The target was a sugar O-acyltransferase of the NeuD sialic acid O-acetyltransferase family from Alcaligenaceae, possibly a single domain of it: MRKSKLVVVGAGGHGRSVAEAAMLGGSWQEIVFVDDAFAQQKSSGRWPIVSDTAHLHTVVSAGDNAVVAIGNQATRMRLFQRLADLKAMLVTVIHPNAWVSADAAVGAGTTIMAGAVVGTHATVGCGSIINANATVDHDVCLGEFAHLGVGVSLAGGVVVGDRAWLQAGVSAGYHVKVLPDSVIESGAALKVDL

The starting design was a 92-residue minibinder: SREDEELAVEIMLIFPDLFRRLARKARELDPDLKQLSEIYLIIRRHRSRIRAENILEEAKRKVREMAERYMRAVKGVRSYEEFLEVLERLAN

The site consisted mostly of target loops. The binder's first helix ran from target L179 and K177, past V159, C141 and T123, to A105 and G107. A connecting loop reached the backbone of target L90, and the second helix faced target A108, G125, C126 and the acidic E144 and D162. Every structure and outcome here reflects a computed view of the interface, and none was measured in a laboratory. All mutations were in the binder, and each mutant was compared with the baseline, meaning the best design up to that point.

The predicted consequence of Q35V with Y40H was weakened binding. In the starting design, loop residue Q35 hydrogen-bonded to the backbone of target L90, while Y40 on the second helix lay against target G125 and C126 and hydrogen-bonded to E144. Valine has no polar side chain and histidine has less reach than tyrosine, so either could have mattered, but the mutant could not be placed reliably on the target.

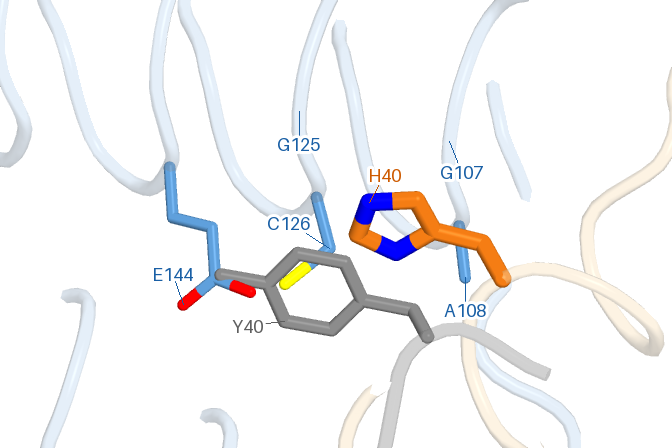
Y40H near target G125, C126 and E144, with the old side chain in gray, the new one in orange and target residues in blue. These views use one predicted model apiece and draw its polar contacts as dashes; some don't hold up in repeat predictions, and the text doesn't count them.

R27F with Y40W was predicted to make the binder bind far worse. R27, on the first helix, had only grazed target A104 and A105, whereas Y40 was well engaged. The larger indole may have fitted poorly against target G125 and C126, although there was no dependable pose to confirm this.

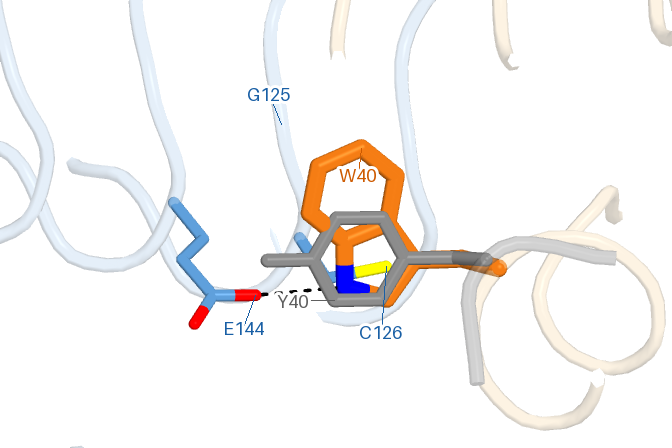
Y40W beside target G125, C126 and E144.

Against the same baseline, V9W with S37L sharply lowered predicted affinity. V9 on the first helix had rested against target K177, and S37 on the second against target A108. Both replacements added bulk where small residues already reached the target, so crowding was a plausible cause, but the new contacts were unresolved.

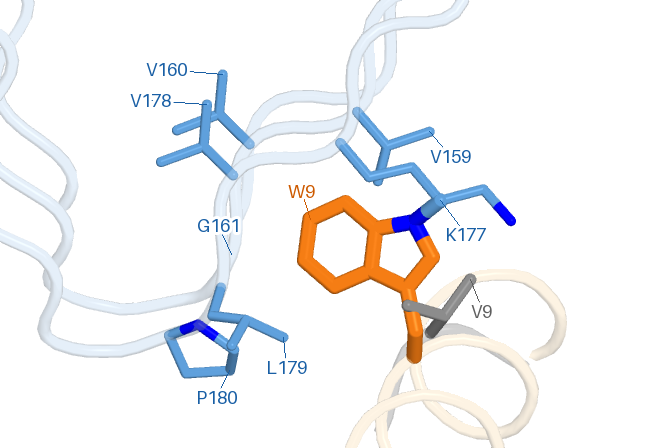
V9W among target V159, K177, L179 and P180.

With M12Y and R44G, computed binding was far down on the baseline. M12 had packed against target G161 and P180, and R44 had formed a salt bridge with target E144. Glycine removed that charge and may have loosened the second helix, while tyrosine put a rigid ring in place of a flexible chain. No convincing complex emerged.

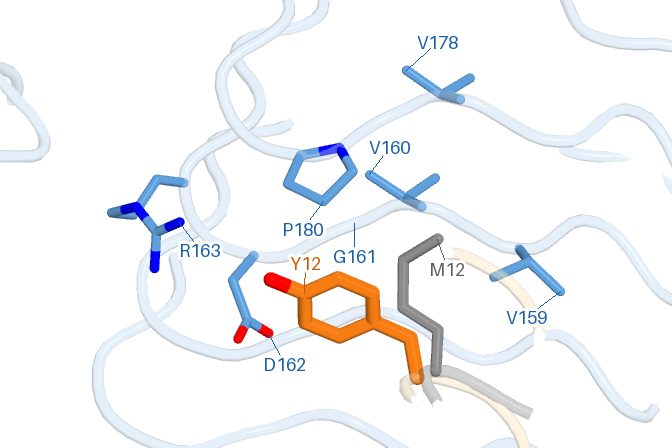
M12Y near target G161, D162 and P180.

For F19T with R24H, the prediction for binding was strongly unfavorable. F19 on the first helix had covered target A105 and G107, while R24 only skimmed target D103 and H121. Small residues like alanine and glycine leave a surface that a ring can lie against and that threonine would probably cover poorly. The mutant's own placement was uncertain.

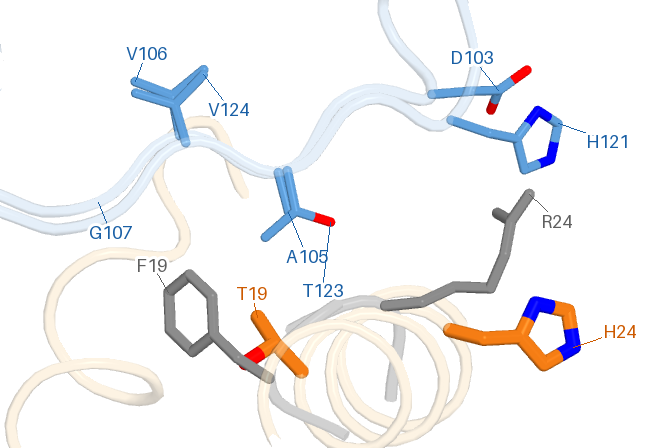
F19T and R24H with target D103, A105, G107 and H121.

F19L with Y40L greatly weakened modelled binding. The two rings had lain over target A105 and G107 and over G125 and C126, respectively, and without them no reliable pose was found. Leucine kept both positions hydrophobic, which suggested that at least one needed something more, such as a flat face or the tyrosine hydroxyl.

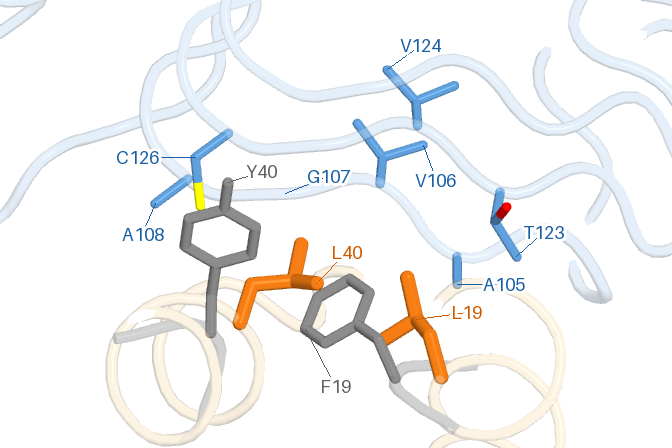
F19L and Y40L near target A105, G107, T123 and C126.

R47Y with I55E was predicted to make the binder bind far better. R47, on the second helix, gave up its salt bridge with target D162, and Y47 found no lasting partner. Loop position 55 had no consistent target contact before or after. Elsewhere, binder L13 gained packing against target C141 and binder L41 against target F80, while M12 lost touch with target G161. The mutated residues' own contacts did not explain the gain, which may have come from a change in how the helices sat. Both mutations were carried into the new baseline.

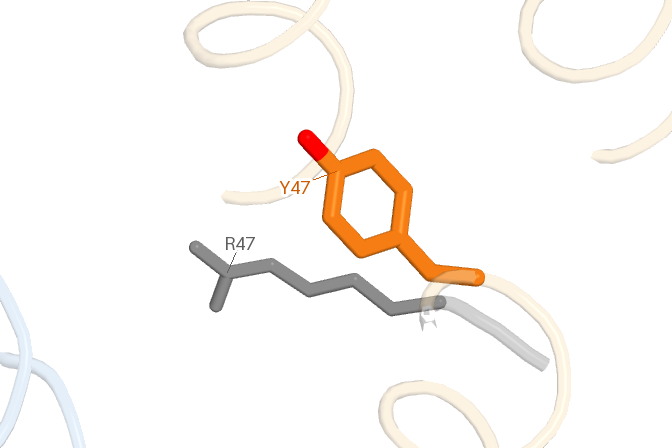
R47Y, with the old binder laid onto the new pose and no target residue close enough to be drawn.

Relative to that baseline, P16H with E38I greatly raised predicted affinity. P16 had packed against target T123 and C141, whereas H16 hydrogen-bonded to T123 and packed against it and V124. Removing a proline probably also made the first helix more regular. Position 38 still met target M89, now with a hydrophobic side chain that seemed better suited to methionine. Binder E5 and V9 gained packing around target K177, L179 and P180, while Y40 let go of target E144 and R20 of target A105. The credit could not be divided, and both mutations were kept.

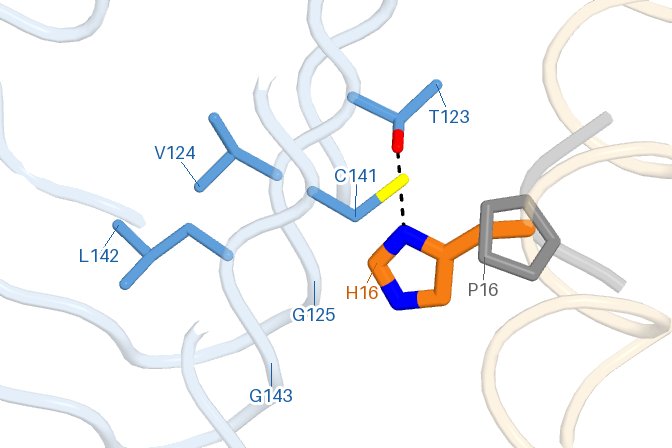
P16H beside target T123, V124 and C141.

With L13I and H16F, computed binding was essentially flat. I13 kept the contact with target V159 but lost C141. F16 gave up the hydrogen bond to target T123 and spread across T123 to G125 and C141 to G143, while binder R20 picked up a hydrogen bond to T123. Broader packing may have offset the losses, so histidine's own bond appeared replaceable. The baseline retained L13 and H16.

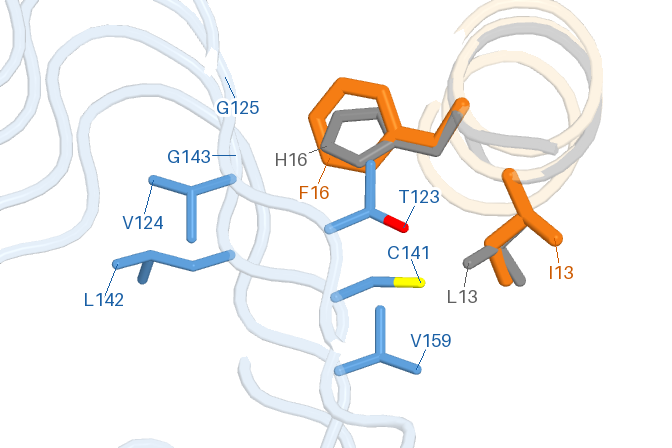
H16F and L13I with target T123, V124, C141, G143 and V159.

The predicted effect of E6R with Y40K on binding was strongly unfavorable. E6 had barely reached target L179, but the baseline's Y40 lay against target G107, G125 and C126 and hydrogen-bonded to the C126 backbone. A flexible, charged lysine seemed a poor match for that uncharged patch, though the mutant gave no trustworthy pose.

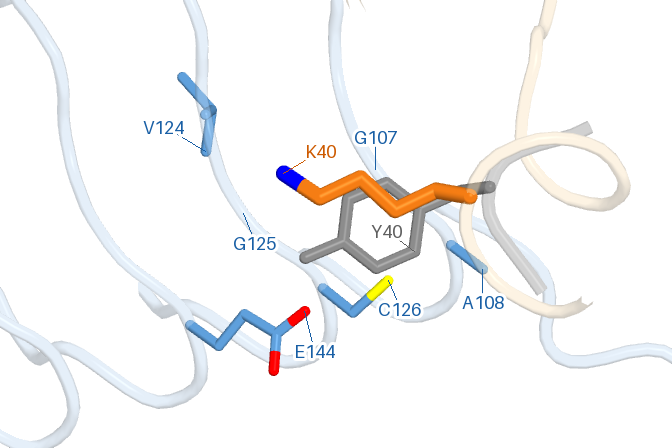
Y40K near target G107, G125, C126 and E144.

I38D with L41Y resulted in weaker predicted binding. D38 hardly touched target M89, where isoleucine had packed. Y41 kept leucine's contacts with target F80 and L90 but traded A108 for A84, and binder V9 lost target K177. A short, charged side chain beside methionine or an oversized one at position 41 could each have disturbed this hydrophobic patch.

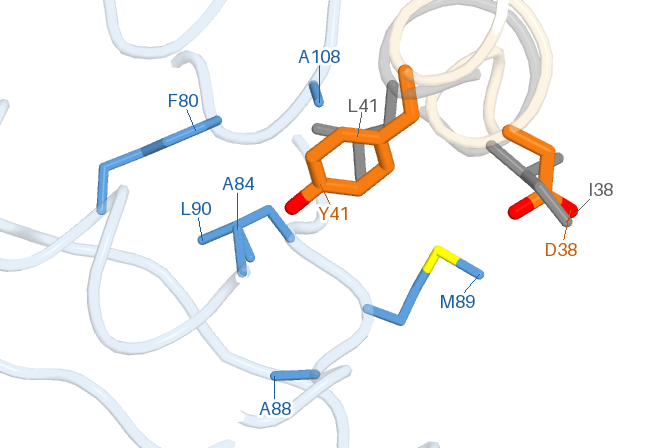
L41Y and I38D among target F80, A84, M89, L90 and A108.

Y40R with R44D was expected to make the binder bind far worse. The pair removed the ring from target G107, G125 and C126, along with the arginine that packed against target C126 and paired with E144. Aspartate at position 44 would probably have repelled that glutamate, and an arginine one turn earlier did not compensate. The binder's position was left undetermined.

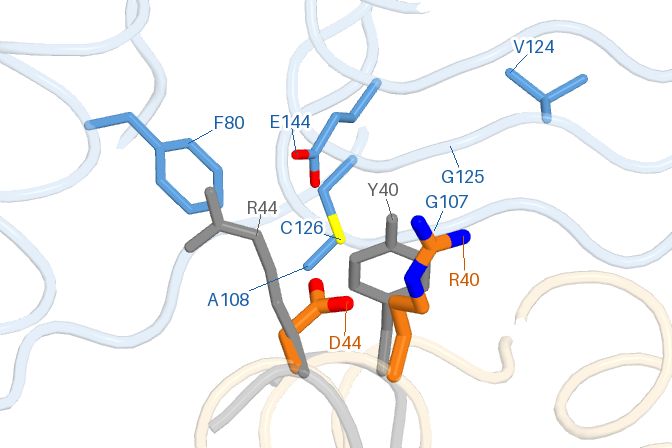
Y40R and R44D near target G107, G125, C126 and E144.

Compared with the baseline, Q35V with Y40F lowered modelled affinity by a wide margin. Q35 had packed against target V91 and hydrogen-bonded to the T92 backbone, and V35 kept neither contact. F40 still covered target G107, G125 and C126 but had no hydroxyl for the C126 backbone. Binder S37 also lost its bond to the backbone of target L90. Since the ring packing survived, these hydrogen bonds appeared to matter as a group, although none was tested alone.

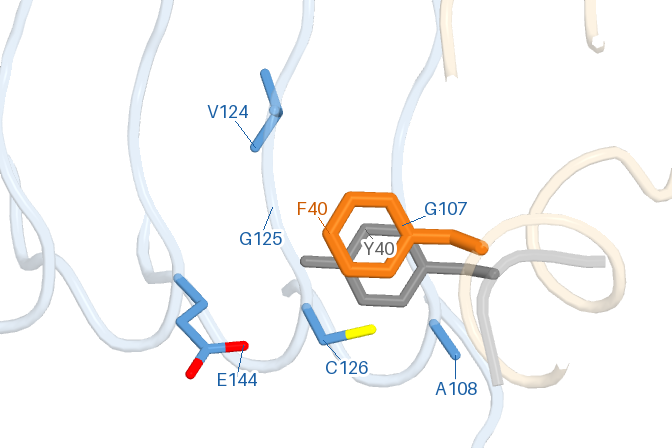
Y40F beside target G107, G125 and C126.

With Q35G and S37Y, predicted binding went down. G35 lost glutamine's contacts with target V91 and T92. Y37 packed against target M89, V91 and A108 but lacked serine's hydrogen bond to the L90 backbone. That extra packing, even with binder Y40 bonded again to target E144, apparently did not repay the lost backbone bonds.

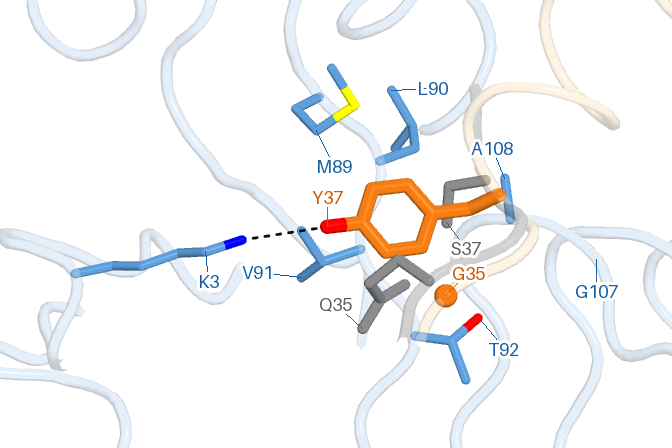
S37Y and Q35G with target M89, L90, V91, T92 and A108.

E5F with F19L was computed to be strongly unfavorable for binding. E5 had rested against target L179, and F19 had spanned target A105, V106 and G107. The result matched the earlier mutants that replaced F19, but no firm pose was obtained, and a contribution from F5 could not be excluded.

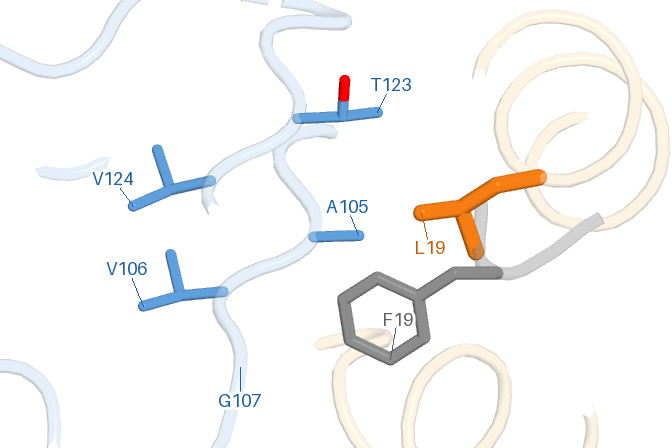
F19L near target A105, V106, G107 and T123.

The modelled consequence of F19L with R20T was much weaker binding. L19 touched target A105 and T123 but no longer covered V106 and G107, and T20 only brushed target T123, where arginine had packed. Binder R27 exchanged its bond to the backbone of target A104 for a salt bridge with D103. Incomplete coverage of the strip beneath F19 would fit every replacement tried there, though each came with a second mutation.

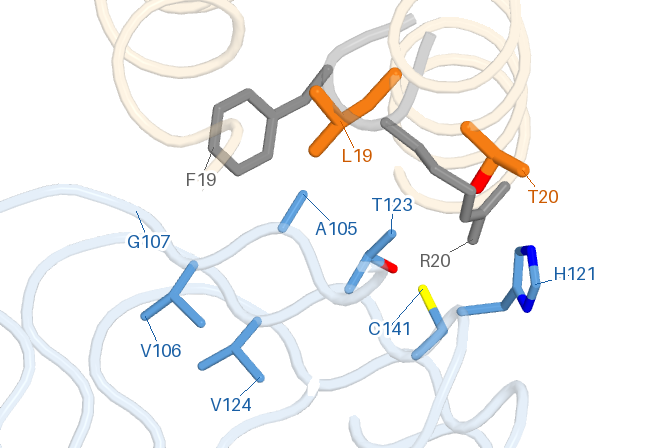
F19L and R20T with target A105, V106, G107 and T123.

H16E with R44I was predicted to make the binder bind much worse. It removed the ring that met target T123 and V124, as well as the salt bridge to target E144. Glutamate probably could not supply the packing that histidine or phenylalanine had offered, and isoleucine could not pair with an acid. The mutant had no dependable pose in which to check either explanation.

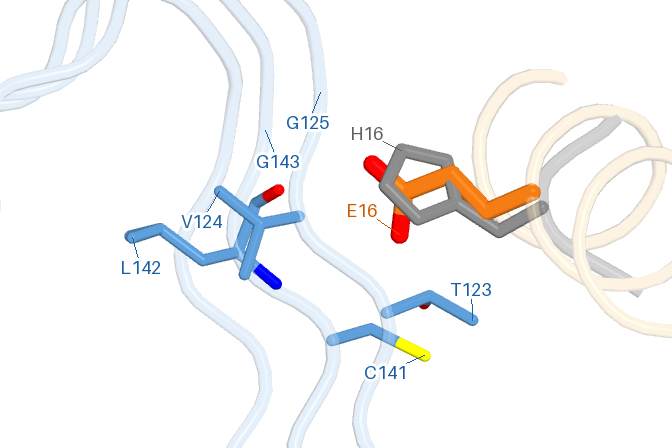
H16E, with the mutant laid onto the earlier design's pose, near target T123, V124 and C141.

E5H with A23I lowered predicted affinity relative to the baseline. H5 kept the contact with target L179 and added P180, while I23, like the alanine before it, only grazed target A105. These local contacts did not explain the decline. Elsewhere, binder R27 lost its bond to the backbone of target A104, and Q35 lost target V91 and T92, so the bulkier I23 may have shifted that part of the binder.

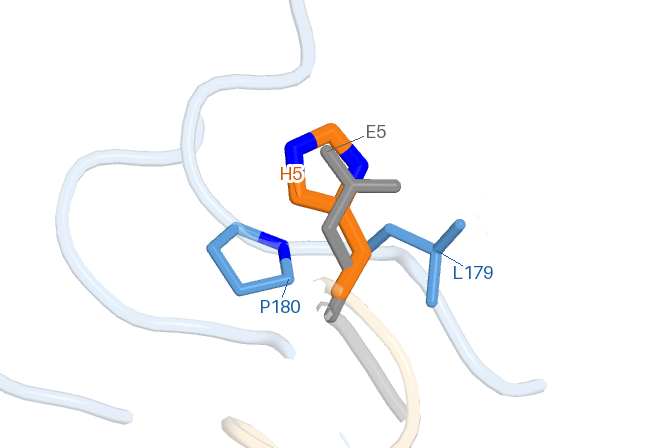
E5H beside target L179 and P180.

The best design overall carried P16H, E38I, R47Y and I55E, had a confidently modelled interface, and was predicted to bind far better than the start: SREDEELAVEIMLIFHDLFRRLARKARELDPDLKQLSIIYLIIRRHYSRIRAENELEEAKRKVREMAERYMRAVKGVRSYEEFLEVLERLAN

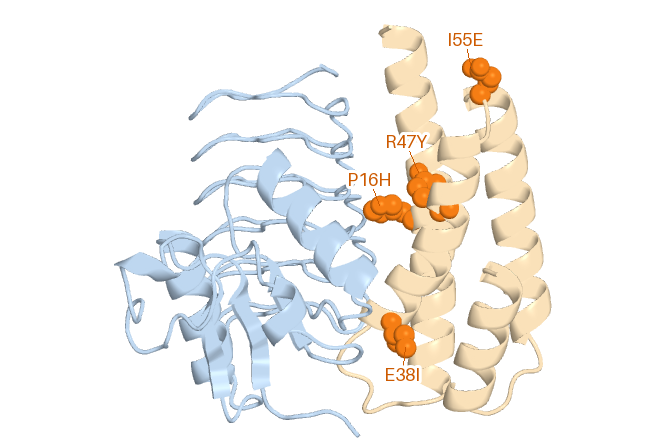
The whole final complex, with the target in pale blue, the binder in pale orange and the side chains that differ from the start as orange spheres.

The predictions favored a binder that laid rings over the target's small loop residues and hydrogen-bonded to the backbone nearby. Because mutations always came in pairs, each positional preference remained an inference. On the first helix, the favored residues were phenylalanine at 19, over target A105 to G107, and histidine at 16, beside target T123 and V124, with phenylalanine a plausible alternative. Binder V9, M12 and L13 supplied moderately sized hydrophobic side chains around target V159, G161, K177 and P180.

In the loop and second helix, the predictions favored Q35, S37 and Y40, whose polar groups reached the backbone of target T92, L90 and C126, respectively. They also favored aliphatic residues at 38 and 41, against target M89, F80 and L90, and arginine at 44, opposite target E144. The salt bridge to target D162 was dispensable, and Y47 with E55 was favored as a pair despite making no steady target contact.

The predictions argued against proline at 16, smaller side chains at 19, bulky ones at 9 or 37, acids at 16, 38 or 44, and any of the replacements tried for Y40. Added packing did not make up for the loss of the hydrogen bonds from binder Q35 and S37 to the target's backbone.